# A Minibinder Against Diaminopimelate Epimerase

Diaminopimelate epimerase is a bacterial enzyme of lysine biosynthesis. The site studied here comprised its C-terminal strand, parts of the strands near its N-terminus, and a neighboring loop.

Target sequence: MEFNFSKWQACGNDFVLVNAFNNEDISEIIANAEKICDRHFGVGADGVIFILPSKIADFRMQIINSDGSEAEMCGNGIRCFAKCVKEAKLTDKNKFTVETGAGIIVPEIMADGTVHVDMGEPILEGDKIPVSGFGNNQVVNEDITVDGQTYKMTCVSMGNPHCIVFVDDINSVELEKIGPKFETNPVFPKKTNTEFVEVKNDKYVRMRVWERGAGITWACGTGSCATLVACVLNKRTQRTAQIELDGGILTIQWADNNRIYMTGPATKVFTATLG

Starting binder, 94 residues: KKRKLKAKISEELLDILDKFRDEKFNKYFSWSTNIEVDPENPEALRLFTRSFMDVFKAEIREFSEENGYDEDEVEEFMLEELKEFLIEYFEKRR

This is the structural model for those sequences.
Amino acid sequence: MEFNFSKWQACGNDFVLVNAFNNEDISEIIANAEKICDRHFGVGADGVIFILPSKIADFRMQIINSDGSEAEMCGNGIRCFAKCVKEAKLTDKNKFTVETGAGIIVPEIMADGTVHVDMGEPILEGDKIPVSGFGNNQVVNEDITVDGQTYKMTCVSMGNPHCIVFVDDINSVELEKIGPKFETNPVFPKKTNTEFVEVKNDKYVRMRVWERGAGITWACGTGSCATLVACVLNKRTQRTAQIELDGGILTIQWADNNRIYMTGPATKVFTATLG
Amino acid sequence: KKRKLKAKISEELLDILDKFRDEKFNKYFSWSTNIEVDPENPEALRLFTRSFMDVFKAEIREFSEENGYDEDEVEEFMLEELKEFLIEYFEKRR
């Protein structure tokens, strides 16, 4: 098995990018994704991303995680994908359509080299997030009891549930201890992602996340979007702010059209031929 | 800063650190050919160098503890040596 690839990362989330736009056979690469992604014996990556042709969009993105499973979408991955497509000269456009497992996504490469992505509309009604006990009301600065302690939560869905908790010092949060107890709290019928947020000023916050089913991660695109919404609802930030994650910084905007936009970097680290 | 760190580390240990770097570098790249890092992109070079060294973090810690060195100083020395090596390596390949 021999193939050319480029190694990309966005906010610490890294990928092996493979241009297969001419319907190259990728079946052997998929079958060996775990070996390719192994950090000691392979290239090392969180996943492999294929650039494929599409019948319904300009391109198709397929993501195979390092464990061999397929992911529907990844906000860090789509930014790497978009820049890789442009560098491969597959299009002259800076804005184009991408078929993903989560539908059509439209990344736009900005003049400064960052990638701008429409993340959709926030869902704020308690029953729709879902959060028990609030009906169709918003959940803003409400009490939650976790491990015998009362916290103030703000809940937002970006298609998946998020619980945002503001803290004075993000470094004092014992995330591995308290994160699971938020995730599985009975008020969250479908569990939740939990973001602990330290507001630095009205345009900049620091965030750490305990992801539903995954634990601590370095970057969470939907979590960053939900955090910005929670910050705005609590009058802590402007409608555009920088969200600092463990893996990097994302700029999130809650636009006048009620859509959330995520803008962030992606960097090509190297190119190589495997084999 | 290389001269400053060299003054803290004996000549014999510098030879050991060079061998350690070379052995891990060759092992890391056994899977590929035609590796290219854009020399005009300092972030790419930094990420490549840092990510490579992170793979060997435990080995760097163990070496530092066994020889009585500050782990952070050893890591920074190795990062600078590897970075200089990579610059020369990629410049020769254009």

All structures and binding outcomes described here were computational predictions, not measurements. At the outset, a binder loop formed backbone hydrogen bonds with target Thr271 and Thr273. The binder's first helix reached target Gly42 and Val43, and its second lay against Val269 and Phe270. Each step changed the best design so far, the incumbent, and was compared with it.

## The loop beside the terminal strand

The first step, Ser32→Val, replaced a loop serine that only grazed target Ala272 and Thr273. The predicted outcome was a gain of affinity, and the variant became the incumbent. Valine packed against target Phe5, while binder Asn34 gained a hydrogen bond to Thr273. A branched hydrocarbon probably suited the aromatic ring better than a hydroxyl did.

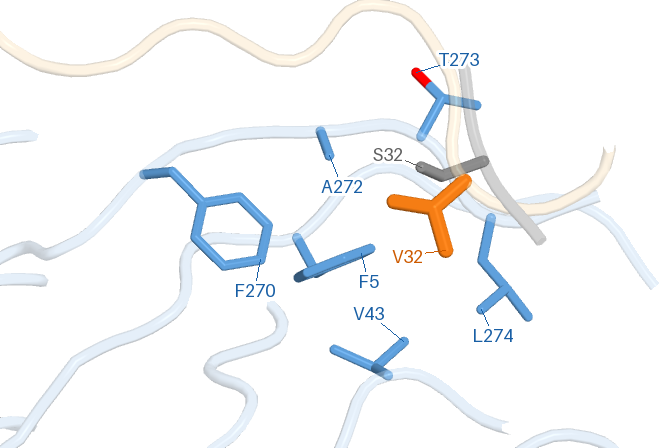
Ser32→Val near target Phe5, Ala272 and Thr273, with the old side chain gray, the new one orange and target residues blue. These views use one predicted model apiece and draw its polar contacts as dashes; the text follows the consensus of the predictions, so the two can differ.

Thr33→Pro + Ile35→Met altered a backbone partner of target Thr273 and a side chain resting on Phe270. Compared with the incumbent, this binder showed a large predicted loss of affinity. It could not be placed reliably on the target. Proline lacks an amide hydrogen and may have disrupted strand pairing, although the methionine could also have contributed.

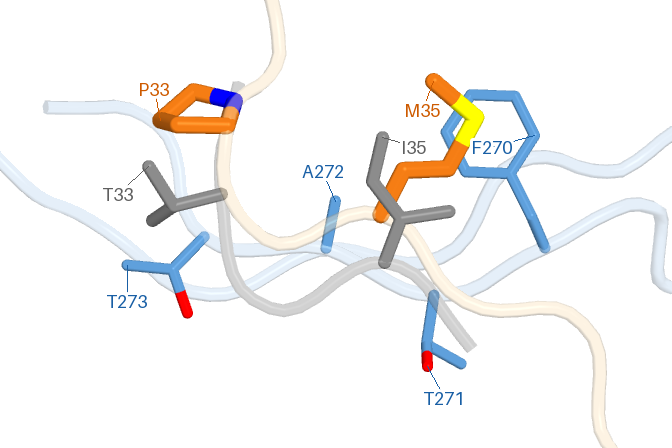
Thr33→Pro + Ile35→Met beside target Phe270 through Thr273.

Next came Trp31→Leu + Asn34→Gly + Val55→Phe. The tryptophan had touched target Lys35, Gly42, Leu274 and Gly275, the asparagine had bonded to Thr273, and the valine had brushed His40. The modelled interaction suffered severely. No dependable binding arrangement emerged, and the three changes could not be judged separately.

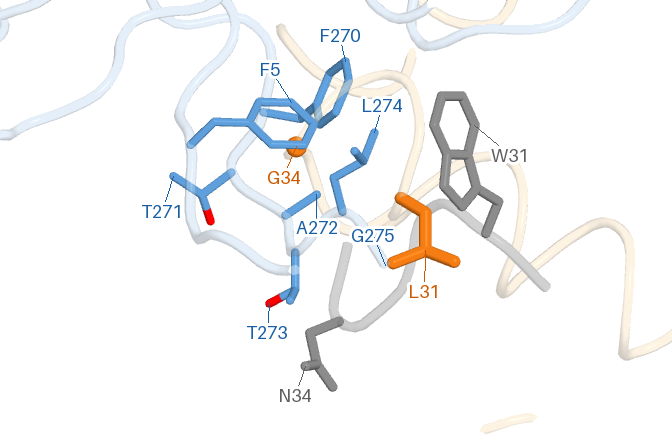
Trp31→Leu + Asn34→Gly near target Phe5 and Thr273 through Gly275, with the variant overlaid on the earlier pose.

## Around target Val43 and the strand face

In Tyr28→Gln + Glu36→Gln, the tyrosine had leaned on target Val43 and the glutamate's backbone had paired with Thr271. Predicted binding was on par with the incumbent's, which stayed in place. Gln28 bonded to the target's Arg39 backbone and touched His40, and Gln36 kept its pairing. New contacts may have offset losses such as that between binder Val32 and target Phe5.

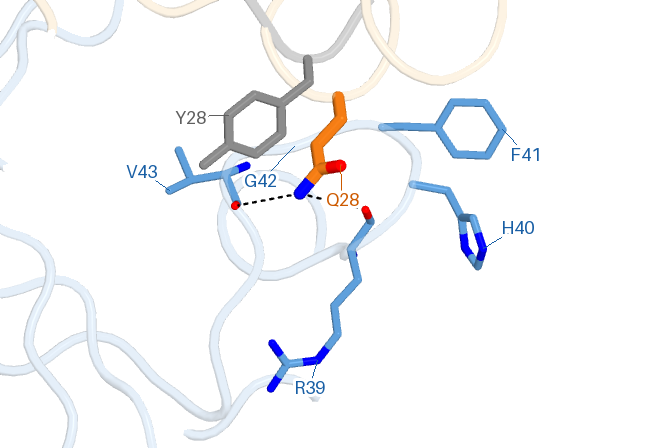
Tyr28→Gln beside target Arg39 through Val43, with the old binder overlaid on the new pose.

Val32→Thr revisited the side chain against target Phe5. In terms of predicted binding, it was a setback. The complex no longer settled into a trustworthy arrangement. Threonine has nearly valine's shape, so its hydroxyl was the likely liability, consistent with valine's advantage over serine.

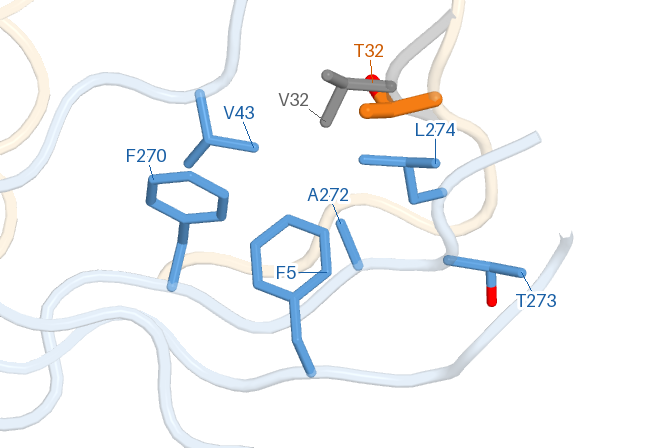
Val32→Thr near target Phe5, Ala272 and Leu274.

Leu47→His changed a second-helix residue that covered target Gln9, Thr267 and Val269. The prediction was essentially unchanged affinity, and leucine was retained. Histidine still packed on Gln9 and Val269 and added a hydrogen bond to Gln9, while binder Glu43 engaged Thr267. This partly polar patch apparently accepted either side chain.

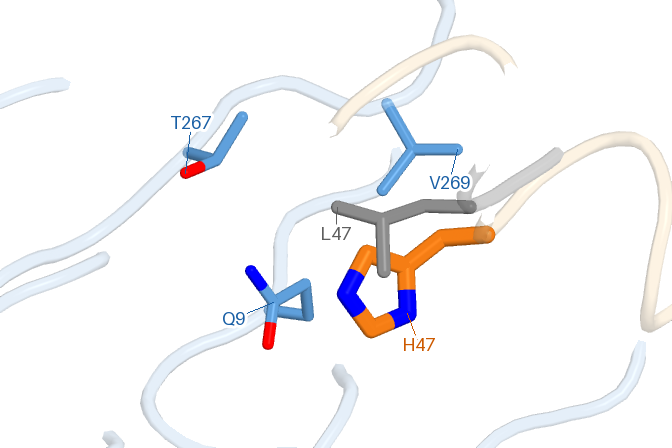
Leu47→His against target Gln9, Thr267 and Val269.

Tyr28→Phe + Trp31→Leu changed two first-helix aromatics, one on target Val43 and the other against Lys35, Gly42, Leu274 and Gly275. The binder carrying both showed a gain in predicted affinity and became the incumbent. Phe28 reached target Phe270 as well as Val43. Leu31 kept Gly42, Leu274 and its backbone bond to Gly275, and binder Val32 gained packing along Ala272 through Leu274. The smaller pair may have seated the loop more closely. Leu31 alone was therefore an unlikely explanation for the third step's loss.

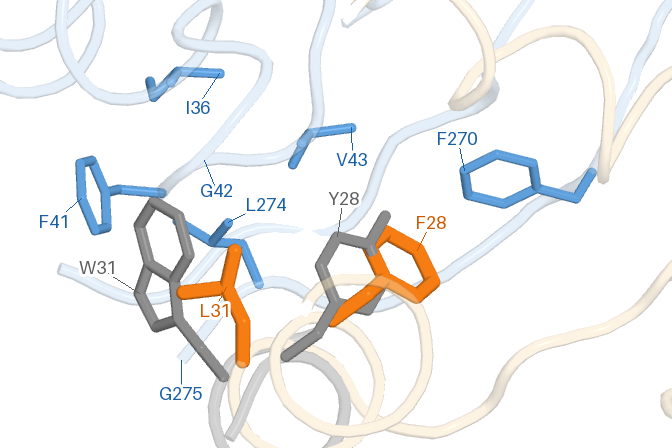
Tyr28→Phe + Trp31→Leu among target Gly42, Val43, Phe270 and Leu274.

Phe20→Ile + Ile35→Val involved a helix residue with no persistent target contact and a loop residue that by now only skimmed target Phe270 through Ala272. The computed interaction benefited, and both changes were carried forward. Neither new residue added contacts, and binder Phe28 and Val32 lost some packing, so the contacts did not explain the gain.

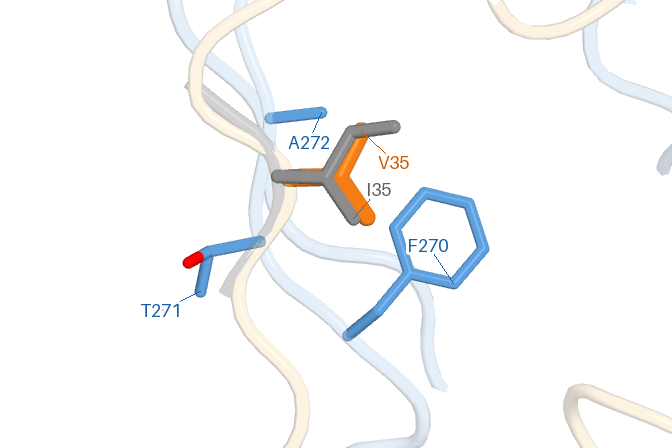
Ile35→Val beside target Phe270, Thr271 and Ala272.

In Leu31→Gly + Val37→Leu, the leucine had rested on target Gly42 and Val43, while the valine had lain at the fringe of Val269 and Phe270. The variant's predicted binding was weaker than the incumbent's. Leu37 reached Phe270, but Gly31 kept only the backbone bond to Gly275, and binder Val32 lost Ala272 and Thr273. Removing the nonpolar side chain at position 31 plausibly cost more than Leu37 supplied.

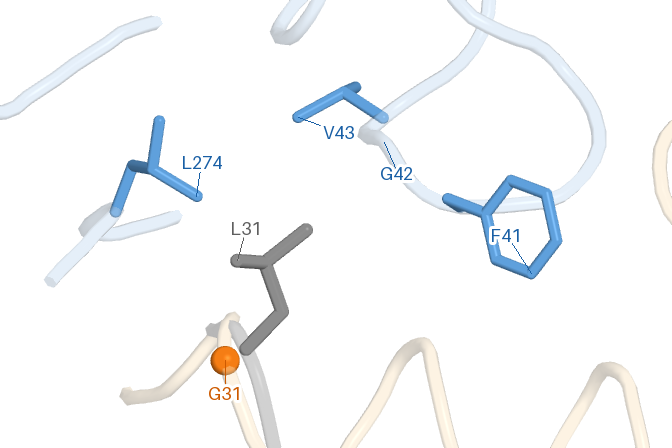
Leu31→Gly near target Gly42, Val43 and Leu274.

## The second helix and its flanking loops

Glu43→Val + Ser51→Asn + Val55→Phe followed. The glutamate had bonded to target Thr267, the serine had no regular partner, and the valine had lain on Arg39 and His40. For predicted binding, the combination was a step backward. The new valine could not hydrogen-bond to Thr267, Asn51 made only glancing contacts, and Phe55 found no additional partners. Binder Lys24 also lost its bond to the target's Arg39 backbone. Either lost bond may have mattered.

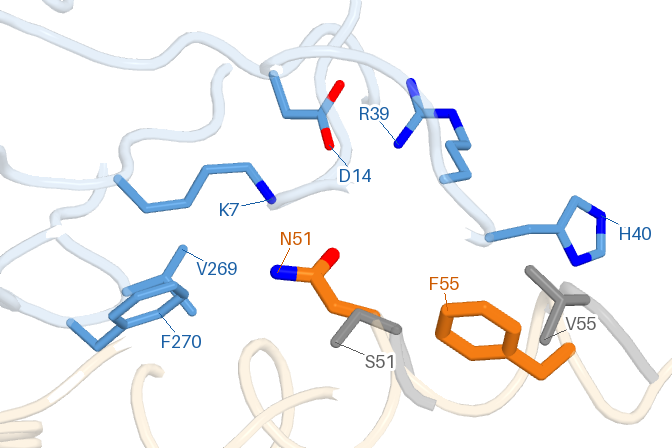
Ser51→Asn + Val55→Phe near target Lys7, Asp14, Arg39 and His40.

Val35→Trp enlarged a residue in light contact with target Phe270 through Ala272. The predicted result was a loss of affinity. Tryptophan packed on Ala272, but binder Leu31 lost target Val43 as Phe28 regained it. The bulky ring may have shifted the binder's seating.

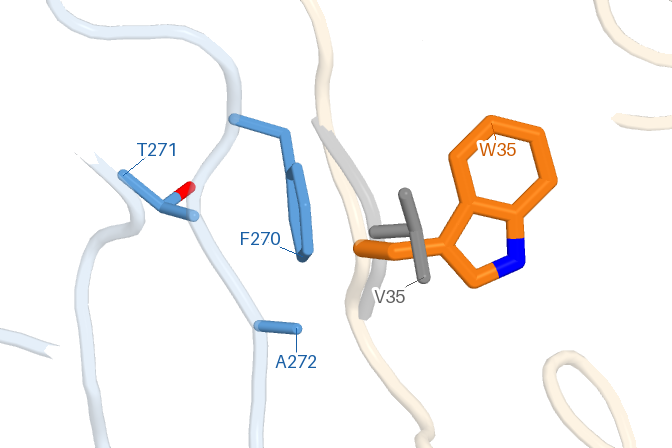
Val35→Trp beside target Phe270, Thr271 and Ala272.

Leu47→Gly removed the side chain spanning target Gln9, Thr267 and Val269. Relative to the incumbent, modelled affinity fell sharply. Glycine retained only a trace of contact with Val269. Since histidine had been tolerated, this position probably needed enough bulk to cover the patch, and glycine may also have destabilized the helix.

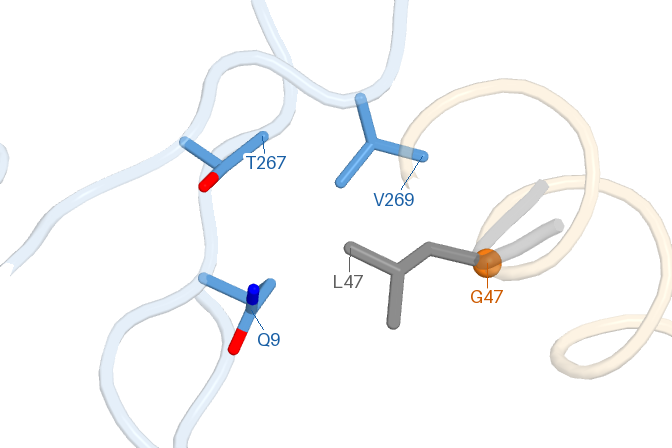
Leu47→Gly opposite target Gln9, Thr267 and Val269.

## Target Gly42, Phe270 and the edges of the site

Leu31→Gln + Asn34→Ser + Ala44→Glu changed residues that had contacted target Gly42 and Val43, Thr273, and Val269, respectively. The predicted interaction suffered greatly. Gln31 traded its packing for a bond to the target's Phe41 backbone, Ser34 still bonded to Thr273, and Glu44 scarcely reached Val269. Binder Val32 also left target Phe5. Placing polar groups at two nonpolar contacts was a plausible cause, though no change was isolated.

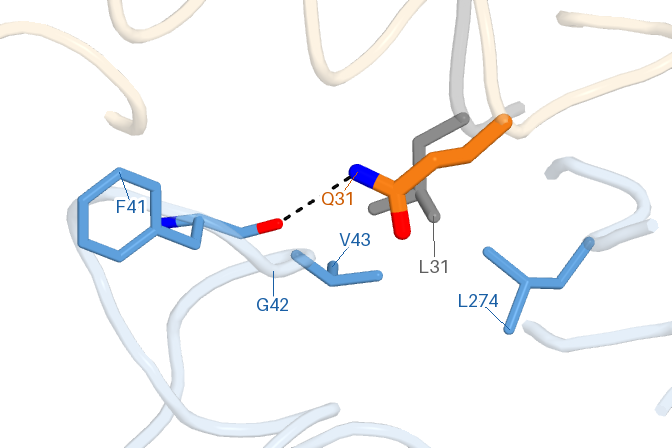
Leu31→Gln near target Phe41, Gly42 and Val43.

In Leu31→Met + Phe48→Ile, the leucine had touched target Gly42 and Val43, and the phenylalanine Val269 and Phe270. Binding was predicted to be about level with the incumbent's, and neither change was kept. Met31 packed on Gly42 and Leu274, while Ile48 preserved both of its predecessor's contacts. Both positions seemed to tolerate another sizeable nonpolar residue.

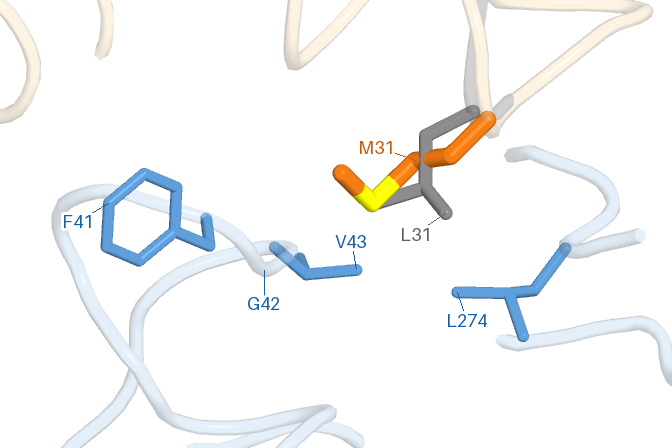
Leu31→Met near target Gly42, Val43 and Leu274.

Val37→Glu + Phe48→Tyr changed two neighbors of target Val269 and Phe270, the valine marginally in contact and the phenylalanine packed against them. In predicted binding, this was a long step backward. Tyr48 added contact with target Lys7 and a bond to the Val43 backbone, but binder Leu31, Val32 and Leu47 each lost a contact. Glu37 brought a charge beside nonpolar residues, which may have been costly.

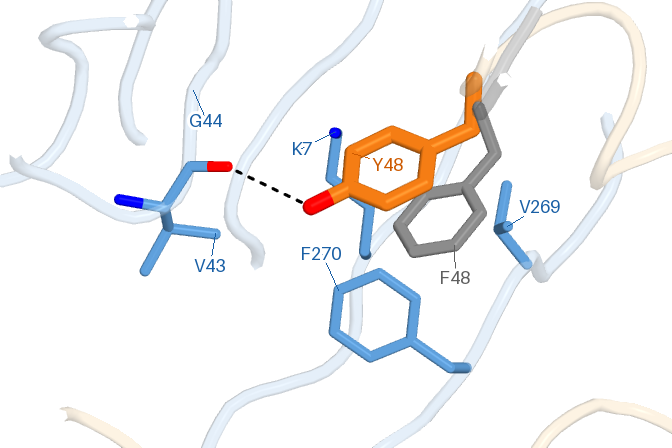
Phe48→Tyr near target Lys7, Val43 and Phe270, with the old binder overlaid on the new pose.

Val55→Phe + Ile60→Leu altered the residue on target Arg39 and His40 and a third-helix residue without lasting target contact. The prediction was reduced affinity. Phe55 kept the same partners and Leu60 found none. Binder Ser51 gained a bond to target Lys7, but Lys24 again lost its bond to Arg39. Every variant containing Phe55 had fared worse, suggesting excess bulk, although it was never tried alone.

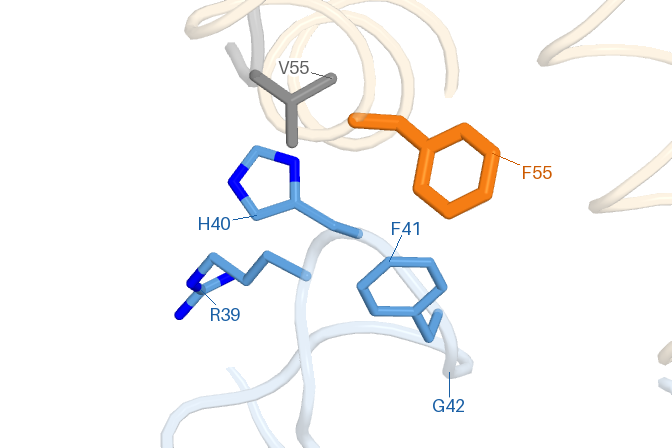
Val55→Phe beside target Arg39 and His40.

In Thr33→Arg + Phe48→Tyr + Phe63→Leu, the threonine's backbone had paired with target Thr273, Phe48 had covered Val269 and Phe270, and Phe63 had no stable target contact. This binder showed higher predicted affinity and replaced the incumbent. Arg33 kept the pairing, packed on Thr273, formed a salt bridge with target Glu2 and bonded to the Gly275 backbone. Tyr48 rested on Phe270, Leu63 stayed uninvolved, and binder Asn34 lost its bond to Thr273. Arginine's reach and charge offered a likely, though unisolated, explanation. The presence of Tyr48 here also pointed toward Glu37 as the earlier liability.

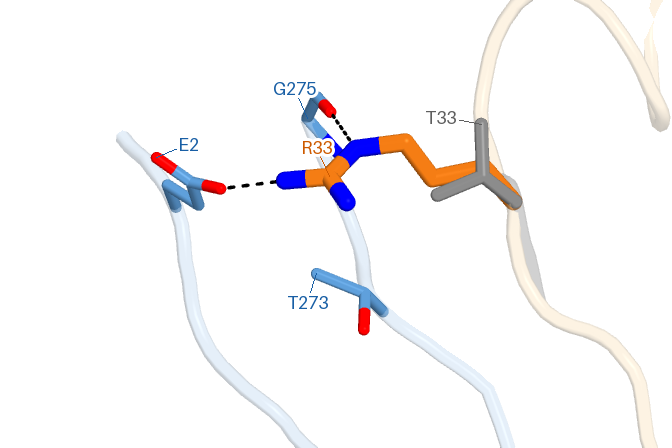
Thr33→Arg with target Glu2, Thr273 and Gly275.

## The whole interface

That variant was the best design overall, with a confidently modelled interface and predicted binding far better than the starting binder's. It carried Phe20→Ile + Tyr28→Phe + Trp31→Leu + Ser32→Val + Thr33→Arg + Ile35→Val + Phe48→Tyr + Phe63→Leu.

Final binder: KKRKLKAKISEELLDILDKIRDEKFNKFFSLVRNVEVDPENPEALRLYTRSFMDVFKAEIRELSEENGYDEDEVEEFMLEELKEFLIEYFEKRR

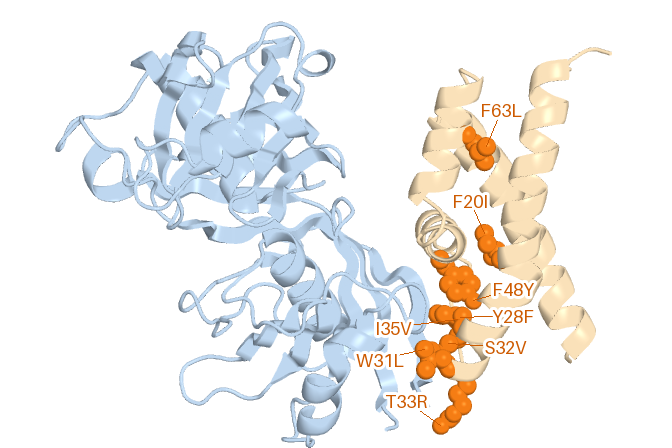
The final complex, with the target pale blue, the binder pale orange and side chains differing from the start as orange spheres.

The predictions favored a binder that paired its backbone with the target's terminal strand through positions 31, 33 and 36, with nonpolar packing alongside. The clearest single-change evidence supported valine at 32 against target Phe5, a substantial side chain such as leucine or histidine at 47 over Gln9 and Val269, and a compact residue at 35. Combined changes supported phenylalanine at 28 and a large hydrophobic or aromatic residue at 48, both on target Phe270, with leucine or methionine at 31 against Gly42. At the edge of the site, they favored arginine at 33 facing target Glu2.

The predictions disfavored a hydroxyl at binder position 32, tryptophan at 35 and glycine at 47. Less certainly, because they appeared only in combinations, they argued against proline at 33, glycine or glutamine at 31, phenylalanine at 55, and glutamate at 37 or 44 beside target Val269.